# A nanobody against a bacterial carrier domain

The surface covered by this nanobody lay across helices and neighbouring loops of a bacterial carrier domain-containing protein. It presented leucines and aromatic rings, interspersed with small polar residues and acidic side chains.

Target sequence: MLNLEQQIKDAMQQVAELSDCQLVESINPDTLLLECGLDSLGYAMLVAQLEEDLGYDPFTELALDTYPSTFAEFLAMYQQCANN

Starting nanobody: EVQLVESGGGLVQPGGSLRLSCAASGFTISLSNVIGWVRRAPGKGEELVAYIILLFGDTWYADSVKGRFTISADISKNTAYLQMNSLRVEDTAVYYCARLRLLGYPDYLADYWGQGTLVTVSS

Predicted complex (target, then binder):
């Protein structure tokens, strides 16, 4: 079983392939989400894919009213819901 | 019960404006959602008109409406909107609000549909 960070990165790659997008070579904690290679459509697909894979959606569960800026922030949302 | 309820349709002259509303009930619109408008003219298939990707607030419009229509959403009111300006006779259709699952541009599925609101543009 892959850890959560790797599950997210794998899903990002799957979405990139479906969208004909090229992900950046390396995604670090401070990498801006909009500079990873996915566009807003790609992130919509990513969140839908992760809900299917993980069984939860942090945007709904946490009633978020802002979007994350960095990969670390994105990952942290999923980690928070996984611990609950 | 999950519902999307459209309102704001009606009869308008060419060049006029209408604002459609789409109120969600049975679920709360969240940043992870994509909300869109699809229209169906008599004797024609469905046309995806516009959608808004709430995660970053990005919008998409079909070429046939680009520059004339504006989609928006107000999460606090659980409602999405379609502002339609410079209306033309060919915009006549039943307009449906939908929560979309995007499948890879330009394909989509709709999780939930409204019942539709009729927009008629004629002299």
């Amino acid at each position: 079983m892959l850890n959560l960070e790797q599950q997210i990165k794998d899903a990002m790659q799957q979405v990139a392939e479906l969208s004909d997008c090229q992900l950046v070579e390396s995604i670090n904690p401070d990498t801006l989400l909009l500079e990873c290679g996915l566009d807003s459509l790609g992130y919509a697909m990513l969140v839908a894919q992760l809900e299917e894979d993980l069984g939860y959606d942090p945007f709904t569960e946490l009633a978020l009213d802002t979007y994350p800026s960095t990969f670390a922030e994105f990952l942290a949302m999923y980690q928070q819901c996984a611990n609950n | 019960e999950v519902q999307l309820v459209e309102s704001g349709g009606g009869l308008v002259q060419p060049g006029g404006s209408l604002r459609l509303s789409c109120a969600a009930s049975g679920f709360t619109i969240s940043l992870s959602n994509v909300i869109g408008w699809v229209r169906r003219a008599p004797g024609k298939g469905e046309e995806l008109v516009a959608y808004i990707i709430l995660l970053f607030g990005d919008t998409w419009y079909a070429d046939s409406v680009k520059g004339r229509f504006t989609i928006s959403a107000d999460i606090s009111k659980n409602t999405a909107y379609l502002q339609m300006n410079s209306l033309r006779v060919e915009d006549t259709a039943v307009y449906y609000c939908a929560r979309l699952r995007l499948l890879g541009y330009p394909d989509y599925l709709a999780d939930y549909w409204g019942q539709g609101t009729l927009v008629t543009v004629s002299s």

All structures and outcomes described here were predicted by a model, and none was measured. Numbering runs sequentially along each chain, without an antibody scheme.

At the start, the nanobody's first binding loop, CDR1, lay by target Phe59 and Thr60. CDR2 covered target Ser40, Tyr43 and Tyr67, and CDR3 reached target Leu41 and Glu52. Each step made mutations in the template, the best nanobody so far, and was judged against it.

## The three loops around target Leu41 and Tyr43

Step 1 put arginine in place of Tyr105, which grazed target Leu41, and threonine in place of Pro106, which had no stable contact. By the model, this design was more likely to bind, and it became the template. Arg105 still only grazed Leu41 and Thr106 found no partner, so the contacts did not explain the gain.

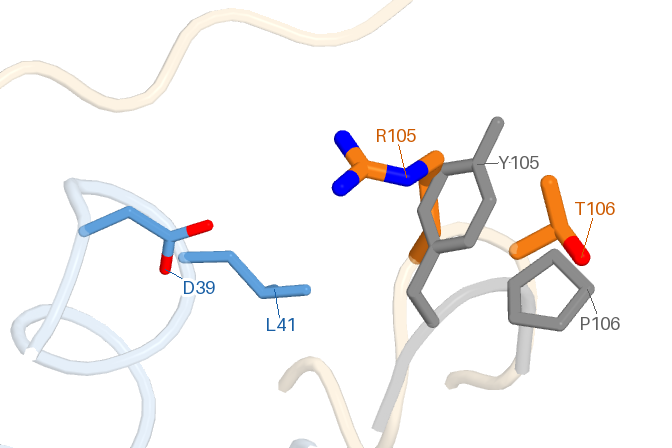
Arginine in place of Tyr105 and threonine in place of Pro106 near target Asp39 and Leu41, with old side chains gray, new ones orange and target residues blue. Here and below, any dashes link polar atoms that lie close in one sampled model; the text counts only contacts that most of the models share.

Step 2 tried leucine in place of Ser32 and phenylalanine in place of Leu55. The serine had hydrogen-bonded to target Asp57, both old residues had touched target Phe59, and Leu55 had also met target Tyr43. Predicted binding became far less likely. The nanobody shifted, with Leu32 against target Val47 and Phe59, and Phe55 against target Leu34 and Tyr67. Binder Arg99 gained salt bridges, but CDR1 lost its hydrogen bonds to target Asp57 and Thr60. One or both larger side chains probably did not fit the original arrangement.

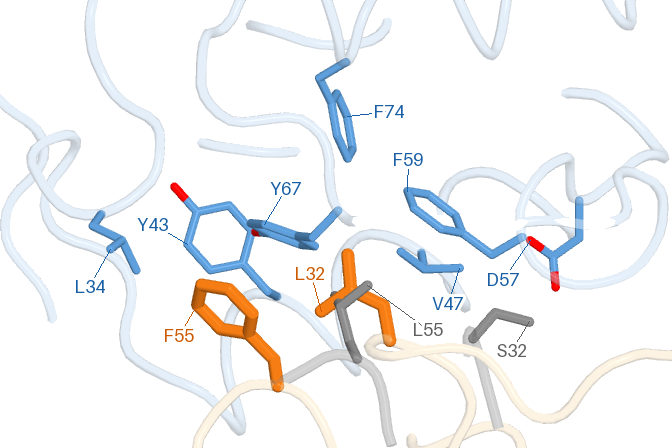
Leucine in place of Ser32 and phenylalanine in place of Leu55, with target Tyr43, Asp57, Phe59 and Tyr67.

Step 3 combined methionine in place of Phe56, isoleucine in place of Leu102 and methionine in place of Arg105. The ring had nestled among target Leu34, Ser40, Tyr43 and Tyr67, while Leu102 rested on target Leu41 and Arg105 brushed it. The model rated the result far less likely to bind. The CDR3 contacts persisted, but Met56 no longer reached Tyr67. Lost aromatic packing was a plausible cause, although no mutation was isolated.

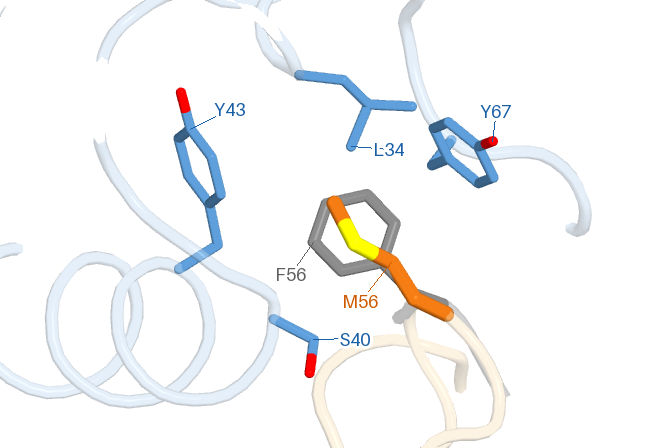
Methionine in place of Phe56, among target Leu34, Ser40, Tyr43 and Tyr67.

Step 4 placed glutamine in place of Leu31, threonine in place of Leu55 and glutamate in place of Leu102. On the target, the first leucine had touched Phe59, Asp65 and Thr66, the second Tyr43 and Phe59, and the third Leu41. This nanobody was far less likely to bind, according to the model, which could not position it reliably. Making these side chains polar together probably removed too much hydrophobic surface.

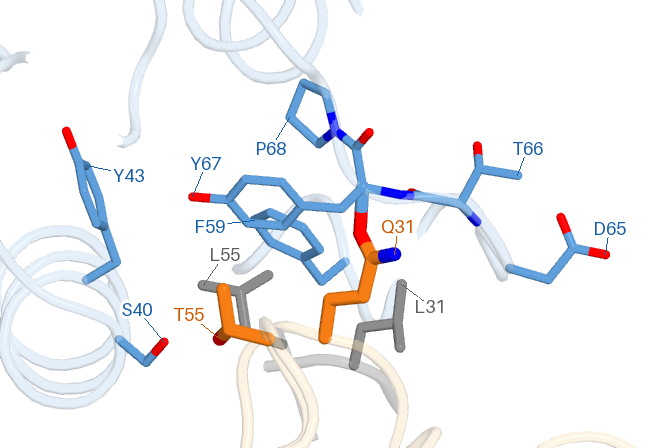
Glutamine in place of Leu31 and threonine in place of Leu55, with target Tyr43, Phe59, Asp65 and Thr66.

## Along the target helix from Ser40 to Met45

Step 5 introduced arginine in place of Asp58, which lay against target Ser40 and hydrogen-bonded to it. The predicted likelihood of binding was about the same, and the template stayed. Arg58 touched Ser40 without that bond, while the backbone of binder Leu55 gained one to the serine, perhaps in compensation.

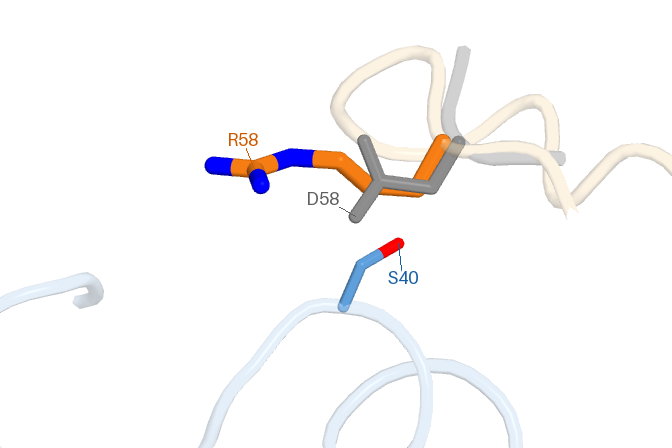
Arginine in place of Asp58, beside target Ser40.

Step 6 brought tryptophan in place of Leu103, glutamate in place of Gly104 and serine in place of Arg105. This stretch had only skimmed target Leu41 and Met45. Binding was less likely in the model. Trp103 still skimmed Met45 and the other two held no lasting contact, although binder Arg101 gained a salt bridge to target Glu51. Losing a flexible glycine, or making the loop more negative against an acidic target, may have been the cost.

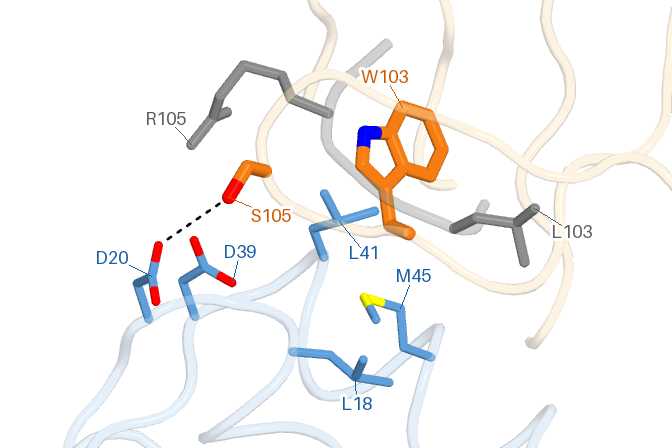
Tryptophan in place of Leu103 and serine in place of Arg105, near target Asp39, Leu41 and Met45.

Step 7 was a single mutation, isoleucine in place of binder Val34, which had lightly touched target Ala44. The model found it less likely to bind. Ile34 did pack against Ala44, so closer contact was no guarantee of improvement. The extra carbon may have crowded its surroundings.

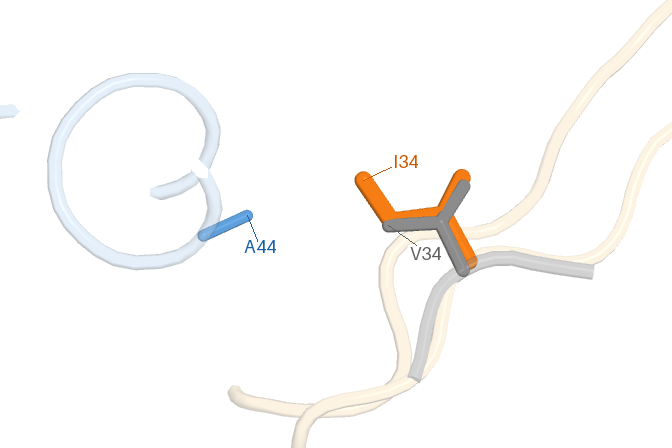
Isoleucine in place of Val34, beside target Ala44.

## CDR1 and its neighbours

Step 8 paired aspartate in place of binder Asn33 with proline in place of Thr106. Neither old residue had a persistent target contact. The pair left the nanobody less likely to bind, by the model. Neither replacement engaged the target, so the contacts offered no explanation.

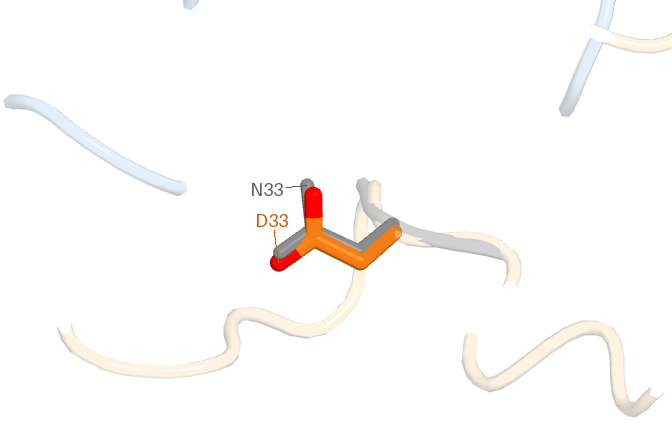
Aspartate in place of Asn33, with no target residue near enough to draw.

Step 9 tested asparagine in place of Ser32, the partner of target Asp57 and Phe59. The computed chance of binding fell sharply. Asn32 kept both the hydrogen bond and the ring contact, and also met target Val47. Since leucine here had accompanied a large loss too, the position probably needed a small side chain.

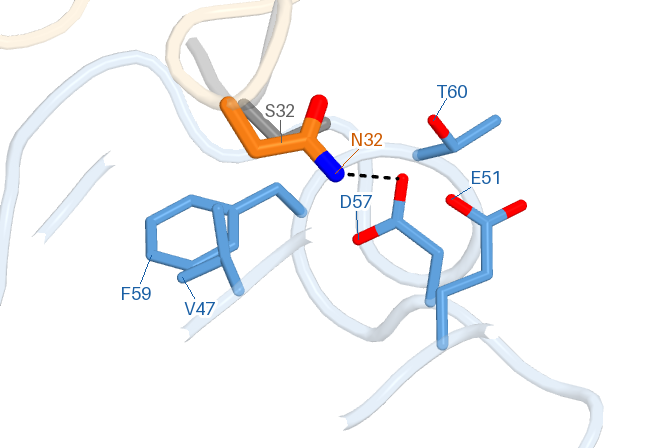
Asparagine in place of Ser32, with target Val47, Asp57 and Phe59.

Step 10 again put isoleucine in place of Val34, at the edge of target Ala44, now with histidine in place of Asp58, which hydrogen-bonded to target Ser40. The model judged binding less likely. Ile34 pressed on Ala44, His58 touched Ser40 without bonding, and binder Arg101 lost contact with target Ala48. The isoleucine alone had already been unfavorable, so the histidine's effect remained unclear.

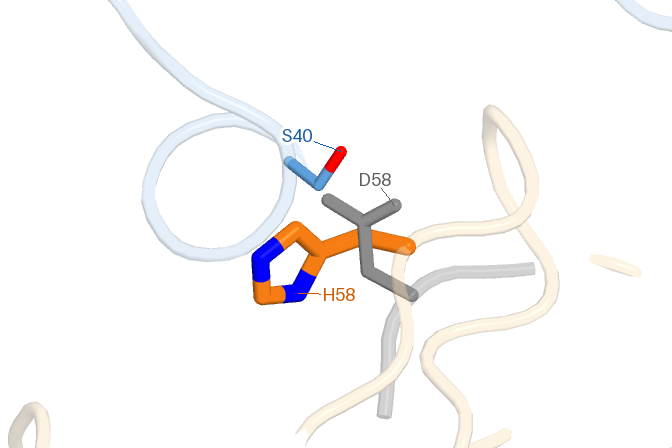
Histidine in place of Asp58, beside target Ser40.

## Around target Tyr67 and Ser40

Step 11 used tyrosine in place of Phe56, valine in place of Arg101 and isoleucine in place of Leu102. On the target, the phenylalanine had contacted Leu34, Ser40, Tyr43 and Tyr67, and the leucine Leu41. The arginine had touched target Ala48 and formed a salt bridge with Glu52. The variant was predicted to be far less likely to bind. Tyr56 kept the ring's contacts and Ile102 added target Met45, but Val101 lost its hold. The missing salt bridge, a hydroxyl that was costly to bury or isoleucine's different branching could each have contributed.

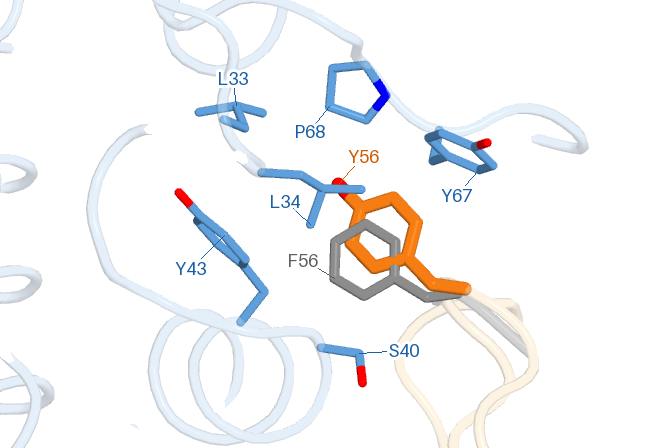
Tyrosine in place of Phe56, among target Leu34, Ser40, Tyr43 and Tyr67.

Step 12 set arginine in place of Leu31, which rested on target Phe59, Asp65 and Thr66. By the model, binding grew less likely. Arg31 exchanged those contacts for target Tyr67, suggesting that a compact nonpolar side chain suited this loop better than a long charged one.

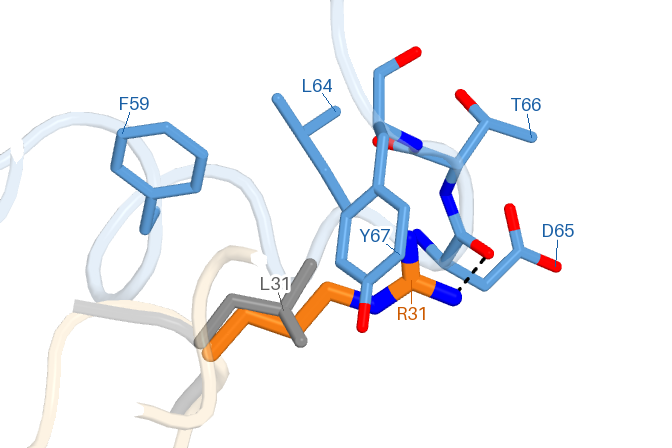
Arginine in place of Leu31, with target Phe59, Asp65, Thr66 and Tyr67.

Step 13 put glycine in place of Asp58, removing a side chain at target Ser40. The model rated this design more likely to bind, and it became the template. The backbones of binder Gly58 and Leu55 now hydrogen-bonded to Ser40, and binder Phe56 reached target Leu33. Arginine had also produced the Leu55 bond, without benefit, so that bond alone was an unlikely explanation. Having no side chain probably let CDR2 settle more closely around the serine.

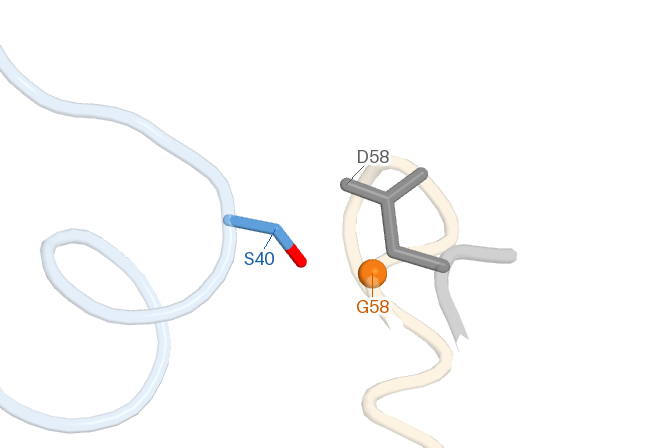
Glycine in place of Asp58, beside target Ser40.

## Target Met45, Leu41 and the Phe59 helix

Step 14 tried methionine in place of Leu103, which brushed target Met45. Binding was about as likely as before in the model, and the mutation was not kept. Met103 made the same glancing contact, consistent with a peripheral position.

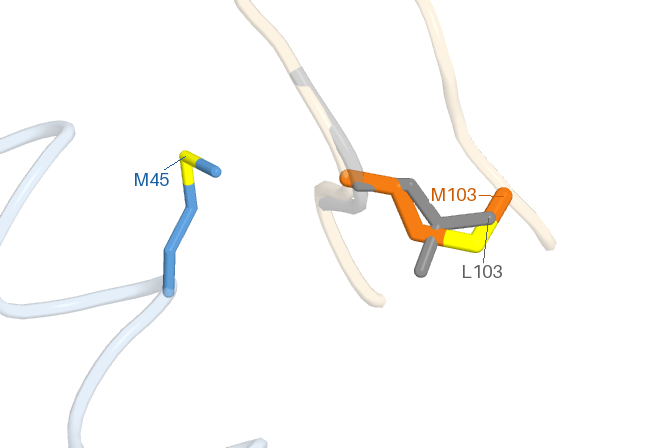
Methionine in place of Leu103, near target Met45.

Step 15 introduced alanine in place of binder Tyr51, which had only just reached target Leu41. The design came out less likely to bind in the prediction. Ala51 made no stable contact. The ring may have supported neighbouring binder residues or helped shield Leu41 from water.

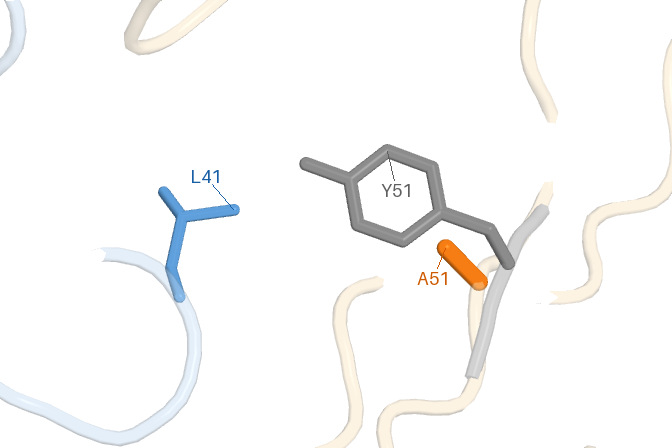
Alanine in place of Tyr51, near target Leu41.

Step 16 combined threonine in place of Ser30, serine in place of Gly57 and phenylalanine in place of Leu102. The old residues had, respectively, hydrogen-bonded to target Thr60, grazed target Ser40 and leaned on target Leu41. The combination was more likely to bind, by the model, and became the template.

Thr30 lay against target Phe59 and Thr60, Ser57 brushed target Ser40 and Tyr67, and Phe102 spanned target Leu41 and Met45. Binder Tyr51 closed onto Leu41, and binder Arg105 formed a salt bridge with target Asp39. Binder Phe56 traded packing on Ser40 for a backbone hydrogen bond, while binder Ser32 lost its bond to target Asp57. Broader nonpolar coverage probably helped, but no single mutation could be credited.

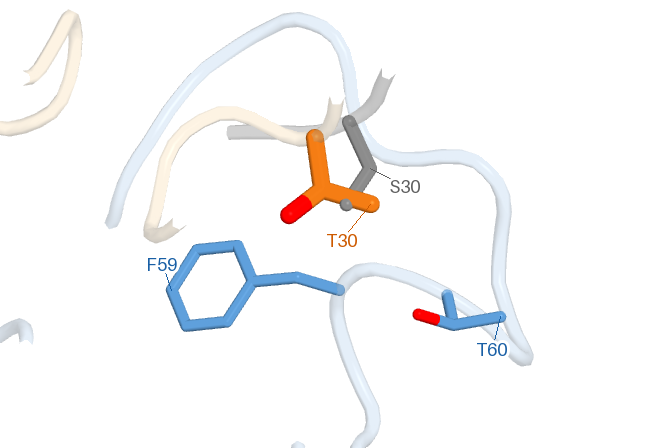
Threonine in place of Ser30, with target Phe59 and Thr60.

Step 17 put aspartate in place of Gly58, whose backbone bonded to target Ser40, and leucine in place of Phe102, which covered target Leu41 and Met45. The model made binding far less likely, and the template stood. Asp58 still bonded to Ser40, but Leu102 missed Met45. Some earlier contacts returned, including the bond from binder Ser32 to target Asp57, while binder Tyr51 and Thr30 lost their packing on target Leu41 and Thr60, respectively. This suggested that Gly58, Phe102 or both sustained the fit across the loops.

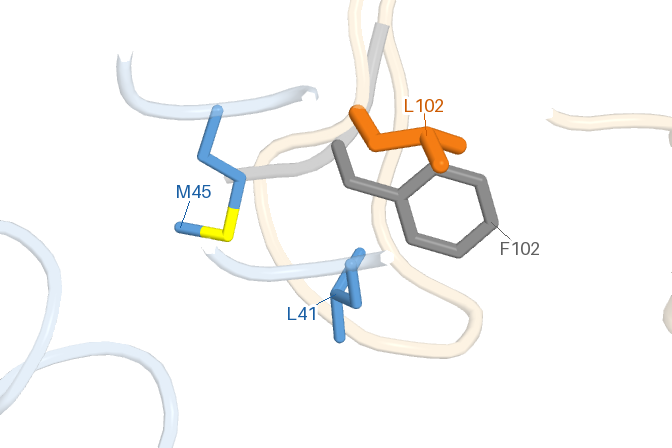
Leucine in place of Phe102, with target Leu41 and Met45.

## The whole interface

The best design came from step 16 and was, by the model, far more likely to bind than the starting nanobody. It carried Thr30, Ser57, Gly58, Phe102, Arg105 and Thr106, and its interface was predicted with confidence.

Final nanobody: EVQLVESGGGLVQPGGSLRLSCAASGFTITLSNVIGWVRRAPGKGEELVAYIILLFSGTWYADSVKGRFTISADISKNTAYLQMNSLRVEDTAVYYCARLRFLGRTDYLADYWGQGTLVTVSS

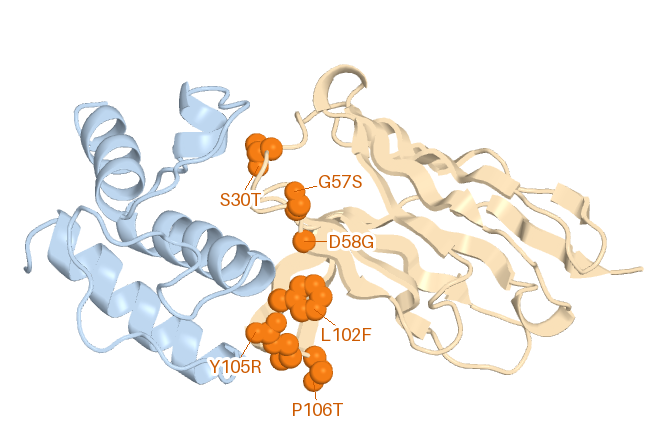
The final complex, with the target pale blue, the binder pale orange and side chains that differ from the start as orange spheres.

The predictions favored a hydrophobic binder face: Leu31 and Leu55 against target Phe59 and Tyr67, Phe56 among target Leu33, Leu34, Tyr43 and Tyr67, and Tyr51, Ile53 and Phe102 around target Leu41. They favored glycine at binder position 58, with the CDR2 backbone hydrogen-bonding to target Ser40. Binder Thr30 on target Thr60 and binder Arg105 paired with target Asp39 completed the interface, although these, like Phe102, arrived only alongside other mutations.

The predictions disfavored enlarging binder Ser32 or Val34, putting arginine at position 31 and removing the ring of Tyr51. With less certainty, because the mutations came in groups, they also argued against replacing binder Leu55, Phe56 or Arg101, and against adding acidic side chains to CDR3.